# Mutations in a minibinder against a HAD family hydrolase

A tyrosine, offering both a ring to pack against and a hydroxyl for hydrogen bonding, marked the binding site on the target, a HAD family hydrolase from Enterococcaceae. All structures and binding effects described here were predicted by computation rather than measured.

Target sequence: MIKTVLFDVDGTILDTEFVMIKSLQKTLKEEKNLDVPEENLEYILGIPGKKAIERYSSSGEEVDKLHACWSENVKQYSHLATLFPQVEEALTKLKENEIQIGIVTSKTNEEMENEFEHFGLSKLFDISVTASDTTKHKPNPEPILYALNKLGSLPEETIYIGDSIYDMHSSQSAGAKFALAKWGAKENPLFSSADIRLETPLEILQHLK

Starting minibinder, 79 residues: SPRYAGGLDKEEADEVAVRVSKIILQAMADDEFEEPARKLADVMREFGVTPDHVRELNAQYIDAEFADNLDRLFEIAAR

Modelled complex:
């Protein structure tokens, strides 16, 4: 019987697709003087960032430079992130089923304030654990264990929903189940080890027993 | 059937990618790299692959932090 569901933020609650495209477009304009239409940048979704940059680079050094510039521009466009479909409905339904819900994110307190609070969802969560709250971070289990301790939750009654191999390792090392948020995840053969694979946020409601 | 780096078939390539990824994740989680480097060397010996083969087999799944930690493991294994 599941009593607690924990969520990552980026790639699970927040859809950063437009942020990634707009920030890359700006990077290519600033660093390469290229005006690339947004539709020509959609290919970047679901592949590693450095691999996405290779087509605009003439060397490994340039890949590293452009990737760093892109990462910095992502910060400027973070306000354009949106919620994934069904996320708010899934959170509400979990609360209606008396499930404790929490956030465990690699974002800092400052990043959460700047990038998440304006959605008005924080009041739904029983706890938010950020990178500012713990000494060790994902893939280490400490952030998950910290959340469980604060909630009084047992790992075996807990599902962590995330989109990365770091999320999976962290949650499984804490003794919780990992549910892959396929709506936000990149392809990775390691996800064969996920306990649950979700196509939509609402599907979590089928896994509470 | 397609062949992957090191002459591996798909099942072997996927197994190497998964095992290497688990080794890297554990090293990162524990912030301890000596035993994981030995395990990485054992995987390479078992499948007859080089560091460059391992990099190629993991390339589409690697972010910058993952790649840095893989390289750190190779450096330790070479000592």
């Amino acid at each position: 019987m599941i009593k607690t569901v924990l969520f990552d933020v980026d790639g699970t609650i927040l859809d950063t697709e437009f942020v990634m495209i707009k920030s890359l477009q700006k990077t290519l304009k600033e660093e390469k003087n290229l005006d690339v239409p947004e539709e020509n940048l959609e290919y970047i979704l679901g592949i590693p960032g450095k691999k996405a940059i290779e087509r605009y680079s003439s060397s490994g050094e340039e890949v590293d430079k452009l990737h760093a510039c892109w990462s910095e521009n992502v910060k400027q466009y973070s306000h354009l992130a949106t919620l994934f479909p069904q996320v708010e409905e899934a959170l509400t339904k979990l609360k209606e089923n008396e499930i404790q819900i929490g956030i465990v994110t690699s974002k800092t307190n400052e990043e959460m304030e700047n990038e998440f609070e304006h959605f008005g969802l924080s009041k739904l969560f029983d706890i938010s654990v950020t990178a500012s709250d713990t000494t060790k971070h994902k893939p280490n289990p400490e952030p998950i264990l910290y959340a469980l301790n604060k909630l009084g939750s047992l790992p075996e009654e807990t599902i962590y929903i995330g989109d990365s191999i770091y999320d999976m390792h962290s949650s499984q090392s804490a003794g919780a189940k990992f549910a892959l948020a396929k709506w936000g995840a990149k392809e990775n053969p390691l996800f064969s080890s996920a306990d649950i694979r979700l196509e939509t946020p609402l599907e979590i409601l089928q896994h509470l027993k | 059937s397609p062949r992957y780096a090191g002459g591996l078939d798909k099942e072997e390539a996927d197994e190497v990618a998964v095992r290497v990824s688990k080794i890297i994740l554990q090293a990162m989680a524990d912030d301890e790299f000596e035993e994981p480097a030995r395990k990485l060397a054992d995987v390479m010996r078992e499948f007859g692959v080089t560091p460059d083969h391992v990099r190629e087999l993991n390339a589409q799944y690697i972010d910058a932090e993952f790649a840095d930690n893989l390289d750190r493991l190779f450096e330790i294994a070479a000592r």

In the starting model, that tyrosine, Tyr166, was surrounded by binder Leu25, Met28 and Phe66 and hydrogen-bonded to binder Asp63. The binder's first helix ran from target Pro189 and Leu190, past Ile165 and His169, to the target loop bearing Pro139 and Asn140. Each candidate added a mutation to the incumbent, the best design so far, and was compared with it.

Candidate 1. Ala64 to Asp, in the binder's fourth helix, was expected to raise affinity for the target. Alanine had made no stable contact, whereas aspartate lay against target Gly49 and Lys50 and hydrogen-bonded to their backbone and to target His67. A carboxylate accepts hydrogen bonds readily and complements a nearby lysine, which probably explained the gain. This candidate became the incumbent.

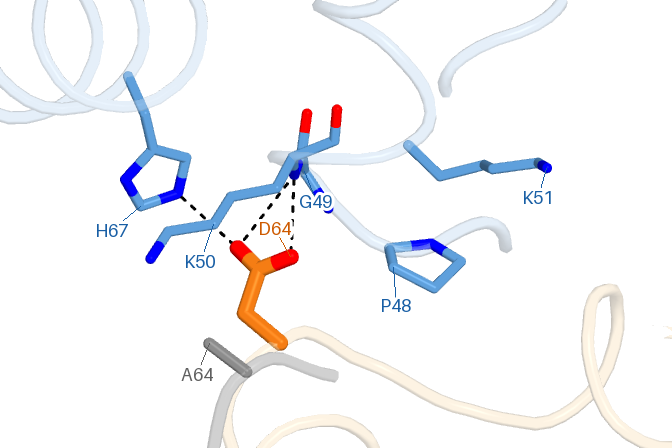
Binder Ala64 (gray) to Asp (orange), with target Pro48, Gly49, Lys50, Lys51 and His67 in blue. Only one of the repeated predictions is pictured each time, with dashes for its possible hydrogen bonds; the discussion ignores those that don't recur across predictions.

Candidate 2. The Gln26 to Val variant was predicted to keep roughly the affinity of the incumbent. Glutamine, on the first helix, had hydrogen-bonded to target His169, which the shorter, nonpolar valine only grazed. That bond apparently contributed little, as can happen when water competes for the same partners. Gln26 was retained.

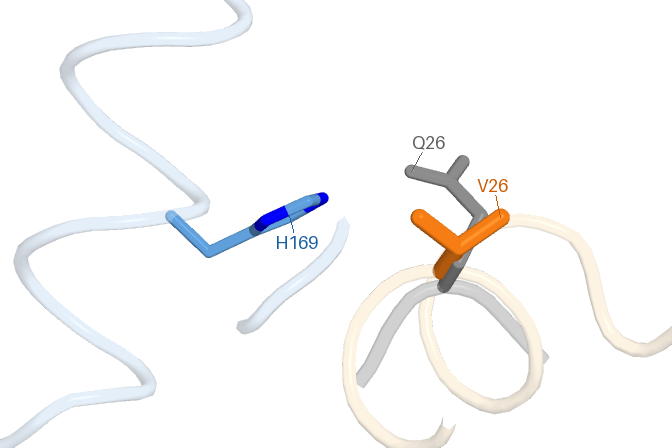
Binder Gln26 to Val, with target His169.

Candidate 3. With Ala29 to Met, the binder was modelled as binding far less avidly. This first-helix alanine had rested on target Pro139 and made a backbone hydrogen bond to Asn140. Methionine gave up both interactions and lay against target Asn140 and Pro141, while binder Gln26 lost its bond to target His169. The longer side chain probably kept the helix from seating closely on the loop. Ala29 stayed.

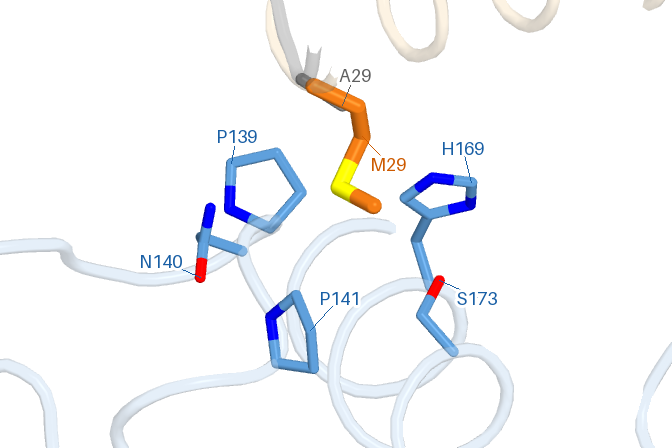
Binder Ala29 to Met, with the old binder laid onto the new pose beside target Pro139, Asn140, Pro141 and His169.

Candidate 4. As a result of Asn58 to Leu, computed affinity increased. Neither side chain at this third-helix position held a steady contact with the target, so the contacts did not explain the result. Leucine favors a helical backbone more than asparagine does and may have steadied the binder's fold. Leu58 was carried forward alongside Asp64.

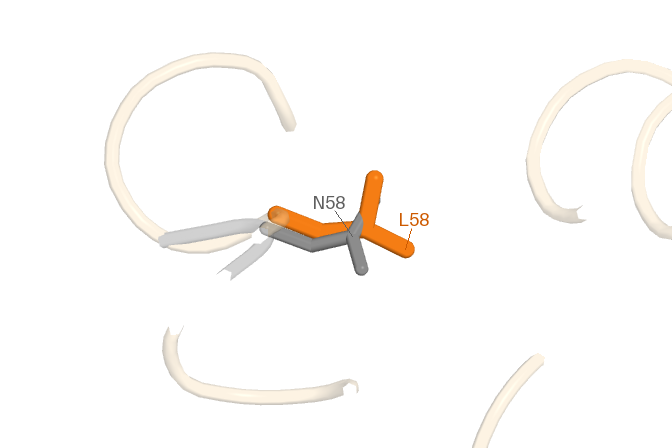
Binder Asn58 to Leu, with no target residue close enough to be drawn.

Candidate 5. Predicted binding under Phe74 to Leu was improved. This fourth-helix position made no lasting target contact before or after, but target Leu190 changed partners, leaving binder Val18 and Lys22 for Leu58 and Tyr61. The smaller side chain may have let the helices repack and brought the third helix toward that target loop. Leu74 joined Asp64 and Leu58 in the incumbent.

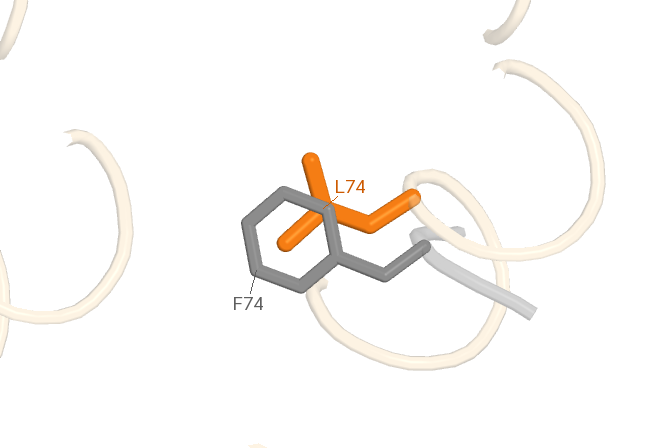
Binder Phe74 to Leu, with no target residue near enough to appear.

Candidate 6. Should Glu65 be changed to Gln, the prediction was that recognition of the target would continue essentially unaltered. Both side chains, on the fourth helix, only brushed target Tyr166. Glutamine preserves the length of glutamate while removing its charge, so the charge seemed to matter little here. The incumbent kept Glu65.

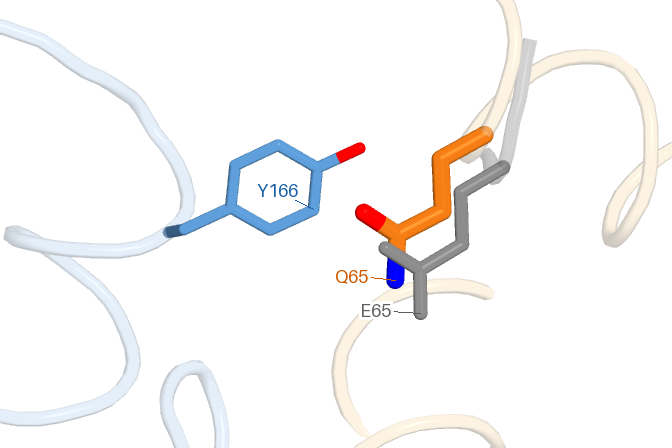
Binder Glu65 to Gln, with target Tyr166.

Candidate 7. Asp64 to Tyr in the binder was expected to lower affinity sharply. In the incumbent as now modelled, aspartate lay against target Lys50 without its earlier hydrogen bonds, and tyrosine met the same lysine. Elsewhere, target Leu190 traded binder Leu58 for Val18 and Lys22, and binder Asp14 and Ala29 lost their packing against target Pro189 and Asn140, respectively. A bulky neutral ring probably forfeited the attraction to the lysine and shifted the binder. Asp64 was retained.

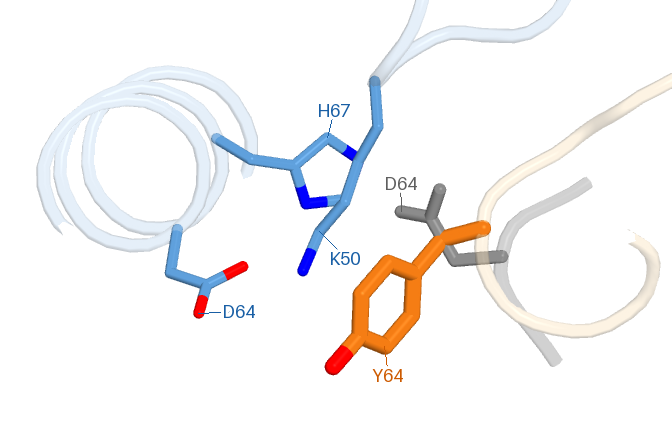
Binder Asp64 to Tyr, with target Lys50, His67 and the target's own Asp64.

Candidate 8. The Val18 to Gln variant was predicted to lose affinity. Valine, on the first helix, had sat against target Pro189. Glutamine hydrogen-bonded to that proline's backbone and to target Ser192, and touched Leu190. However, binder Leu58 and Tyr61 came away from Leu190, and binder Asp14 from Pro189. The new bonds apparently did not repay the lost packing on this largely nonpolar patch, and Val18 stayed.

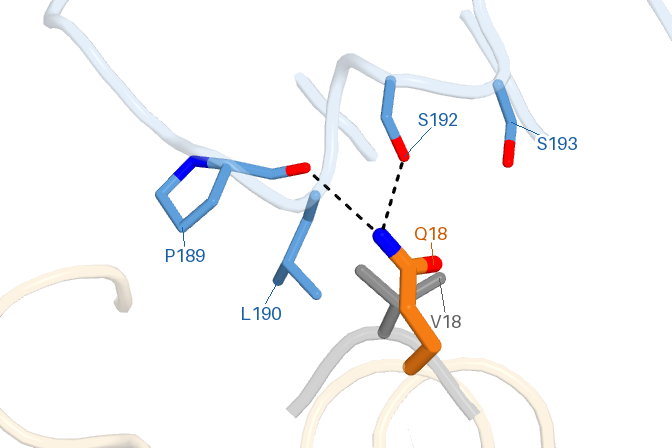
Binder Val18 to Gln, with target Pro189, Leu190, Ser192 and Ser193.

Candidate 9. With Leu58 to Gln, the binder was expected to bind much less avidly. Leucine had leaned on target Leu190, whereas glutamine found no stable target partner. Binder Tyr61 also left Leu190, although Val18 reached it, and binder Asp14 left target Pro189. A polar amide seemed poorly suited to this hydrophobic spot, in keeping with the earlier preference for leucine over asparagine. Leu58 remained.

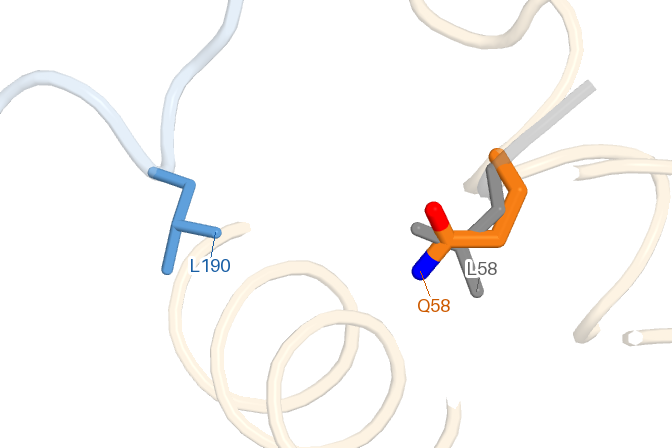
Binder Leu58 to Gln, with target Leu190.

Candidate 10. As a result of Glu65 to Asp, modelled affinity decreased. The shorter side chain lost glutamate's glancing contact with target Tyr166, and target Leu190 passed from binder Leu58 and Tyr61 to Val18 and Lys22. Since glutamine had been tolerated, length or helix preference probably mattered more than charge, aspartate being the poorest helix former of the three. Glu65 was kept.

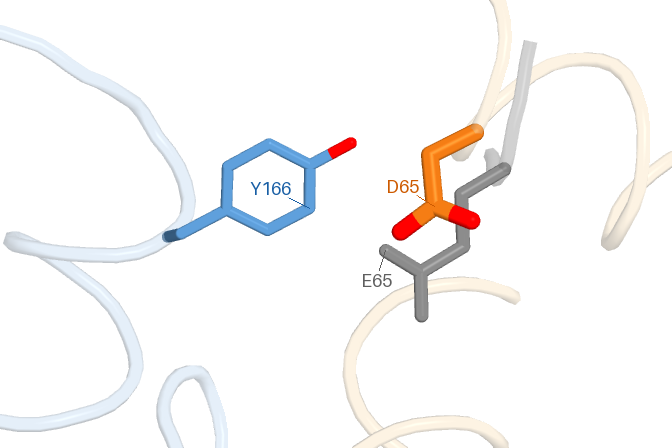
Binder Glu65 to Asp, with target Tyr166.

Candidate 11. Predicted binding under Ala17 to Trp was severely impaired. Alanine, on the first helix, had scarcely reached target Leu190, while tryptophan spread over Asn188, Pro189 and Leu190. Binder Tyr61 gained contact with target Glu187, and binder Asp64 a hydrogen bond to target His67. Against that, binder Asp14 and Val18 lost target Pro189, and binder Gln26 no longer packed against target His169. The large ring probably made its contacts by displacing a better fit. Ala17 stayed.

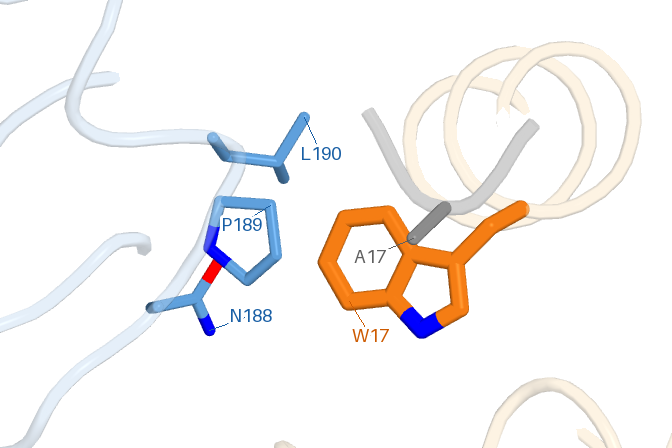
Binder Ala17 to Trp, with target Asn188, Pro189 and Leu190.

Candidate 12. The Ala29 to Leu variant was computed to suffer a large loss of affinity. Leucine still touched target Asn140 but lacked alanine's backbone hydrogen bond to it and its contact with Pro139. Along the same helix, binder Leu25 lost target Ile165, and binder Gln26 lost both its bond and its packing with target His169. As with methionine, the likely cause was too little room for a larger side chain. Ala29 was retained.

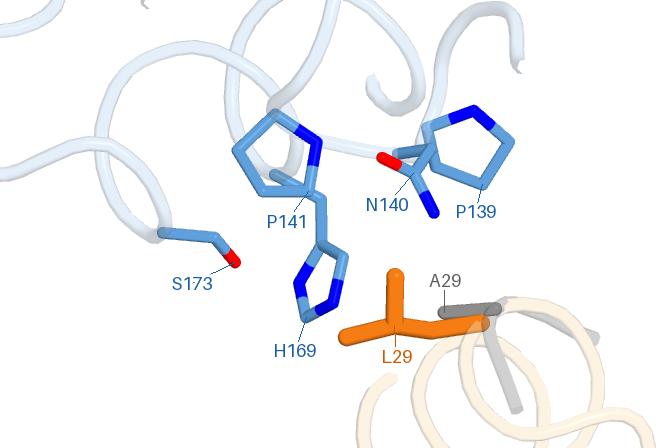
Binder Ala29 to Leu, with the old binder laid onto the new pose beside target Pro139, Asn140, Pro141 and His169.

Candidate 13. With Lys22 to Tyr, the binder was predicted to bind much as before. Lysine, on the first helix, had only skimmed target His169 and Ser193, and tyrosine settled against His169. Aromatic rings can pair favorably with histidine, but this contact may have been too peripheral to bring a net benefit. The incumbent was unchanged.

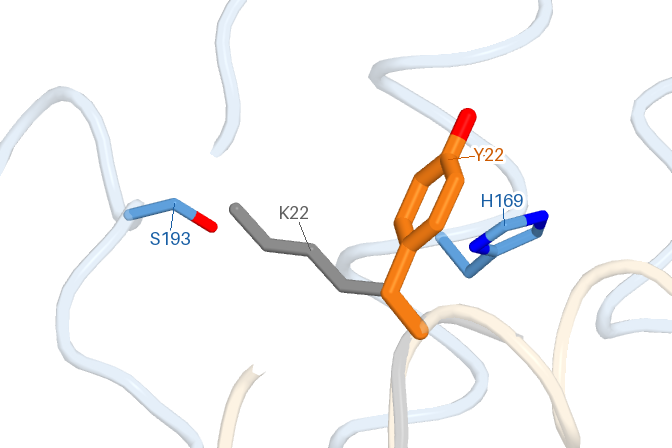
Binder Lys22 to Tyr, with target His169 and Ser193.

Candidate 14. As a result of Leu58 to Lys, computed affinity fell steeply. Lysine gave up leucine's contact with target Leu190 and formed no steady replacement. Binder Asp14, Gln26 and Ala29 also lost packing against target Pro189, His169 and Asn140, respectively. Binder Val18 reached Leu190, and binder Asp64 hydrogen-bonded to target His67 and the Lys50 backbone, but these gains did not compensate. Together with asparagine and glutamine, lysine suggested that the position needed a nonpolar side chain. Leu58 stayed.

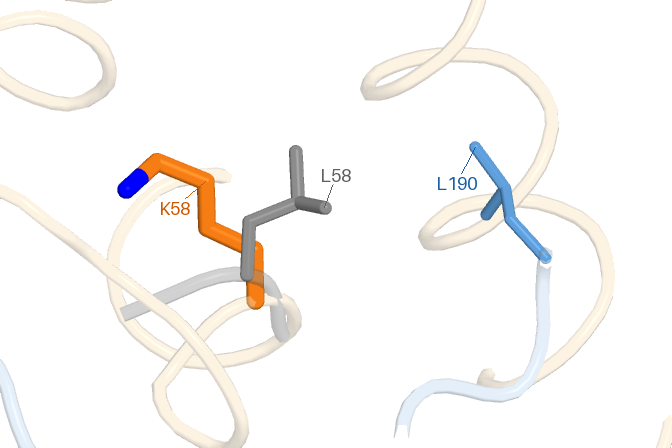
Binder Leu58 to Lys, with target Leu190.

Candidate 15. Modelled binding under Lys22 to His was largely preserved. Histidine replaced lysine's faint contacts with target His169 and Ser193 by a hydrogen bond to Ser193. A serine hydroxyl can bond to water about as well, which may be why little changed. Lys22 was kept, at a position that appeared to accept quite different side chains.

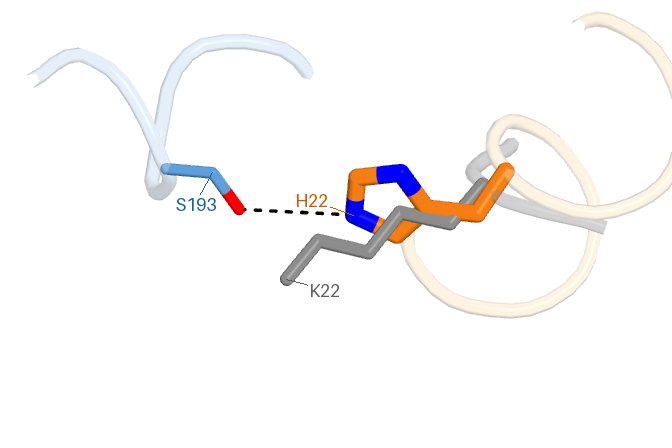
Binder Lys22 to His, with target Ser193.

Candidate 16. Should Ala59 be changed to Glu, recognition of the target was expected to continue about the same. Alanine, on the third helix, had no stable target partner, and glutamate only just reached target Pro48. Binder Val18 lost its packing against target Pro189, as did binder Phe66 against target Tyr166, without evident cost. The added charge probably remained mostly in solvent. The incumbent kept Ala59.

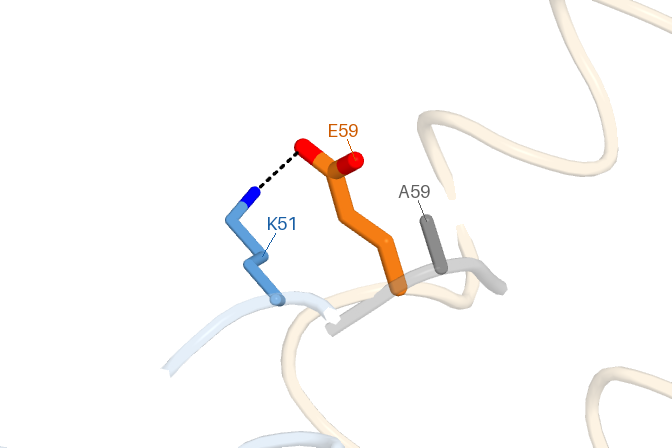
Binder Ala59 to Glu, with target Lys51.

Candidate 17. Asp64 to Gly in the binder was expected to lower affinity greatly. Aspartate's contact with target Lys50 disappeared, and the neighboring binder Asp63 lost both its hydrogen bond and its packing with target Tyr166. Like alanine and tyrosine, glycine offered the lysine no negative charge, and its flexibility may also have loosened the start of the fourth helix and the adjoining loop. Asp64 remained.

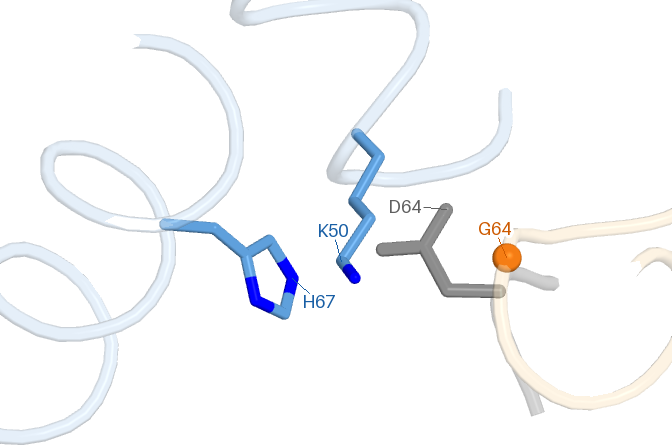
Binder Asp64 to Gly, with target Lys50 and His67.

The best design overall was candidate 5, which combined Ala64 to Asp, Asn58 to Leu and Phe74 to Leu. It was predicted to bind far better than the starting design, and its interface was modelled with confidence.

Final sequence: SPRYAGGLDKEEADEVAVRVSKIILQAMADDEFEEPARKLADVMREFGVTPDHVRELLAQYIDDEFADNLDRLLEIAAR

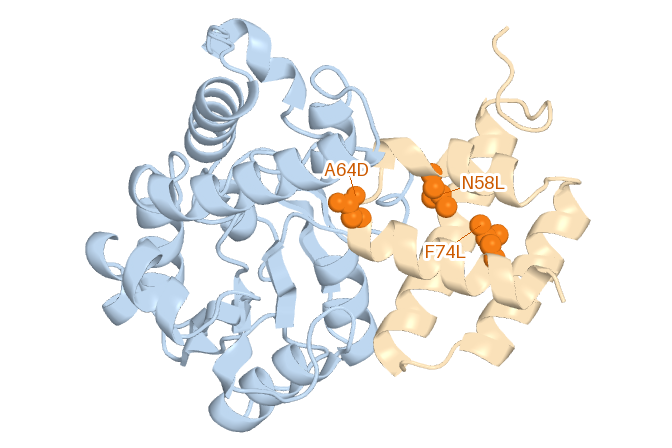
The whole final complex, with the target in pale blue, the binder in pale orange and the mutated side chains Leu58, Asp64 and Leu74 as orange spheres.

The predictions favored a binder that covered the target's Tyr166 region with nonpolar side chains. Binder Leu25 spanned target Pro139, Ile165, Tyr166 and His169, flanked by binder Met28 and Phe66, while binder Asp63 hydrogen-bonded to the tyrosine. These binder residues were never varied, so their importance was inferred from contacts alone. At target Pro189 and Leu190, the predictions preferred hydrophobic residues at binder positions 18 and 58, valine and leucine respectively, with further contacts from binder Asp14, Ser21 and Tyr61. They also favored a short acidic side chain at binder position 64 beside target Lys50, a small alanine at 29 against target Pro139 and Asn140, and leucine over phenylalanine at 74, away from the interface.

The binder changes to avoid, by the same predictions, were bulk at 17 or 29, polar replacements at 18 or 58, tyrosine or glycine at 64, and shortening Glu65 to Asp. Positions 22, 26 and 59 tolerated the mutations tried, and 65 accepted glutamine. An added hydrogen bond or a larger contact surface did not in itself improve predicted binding, particularly where it disturbed the packing already in place.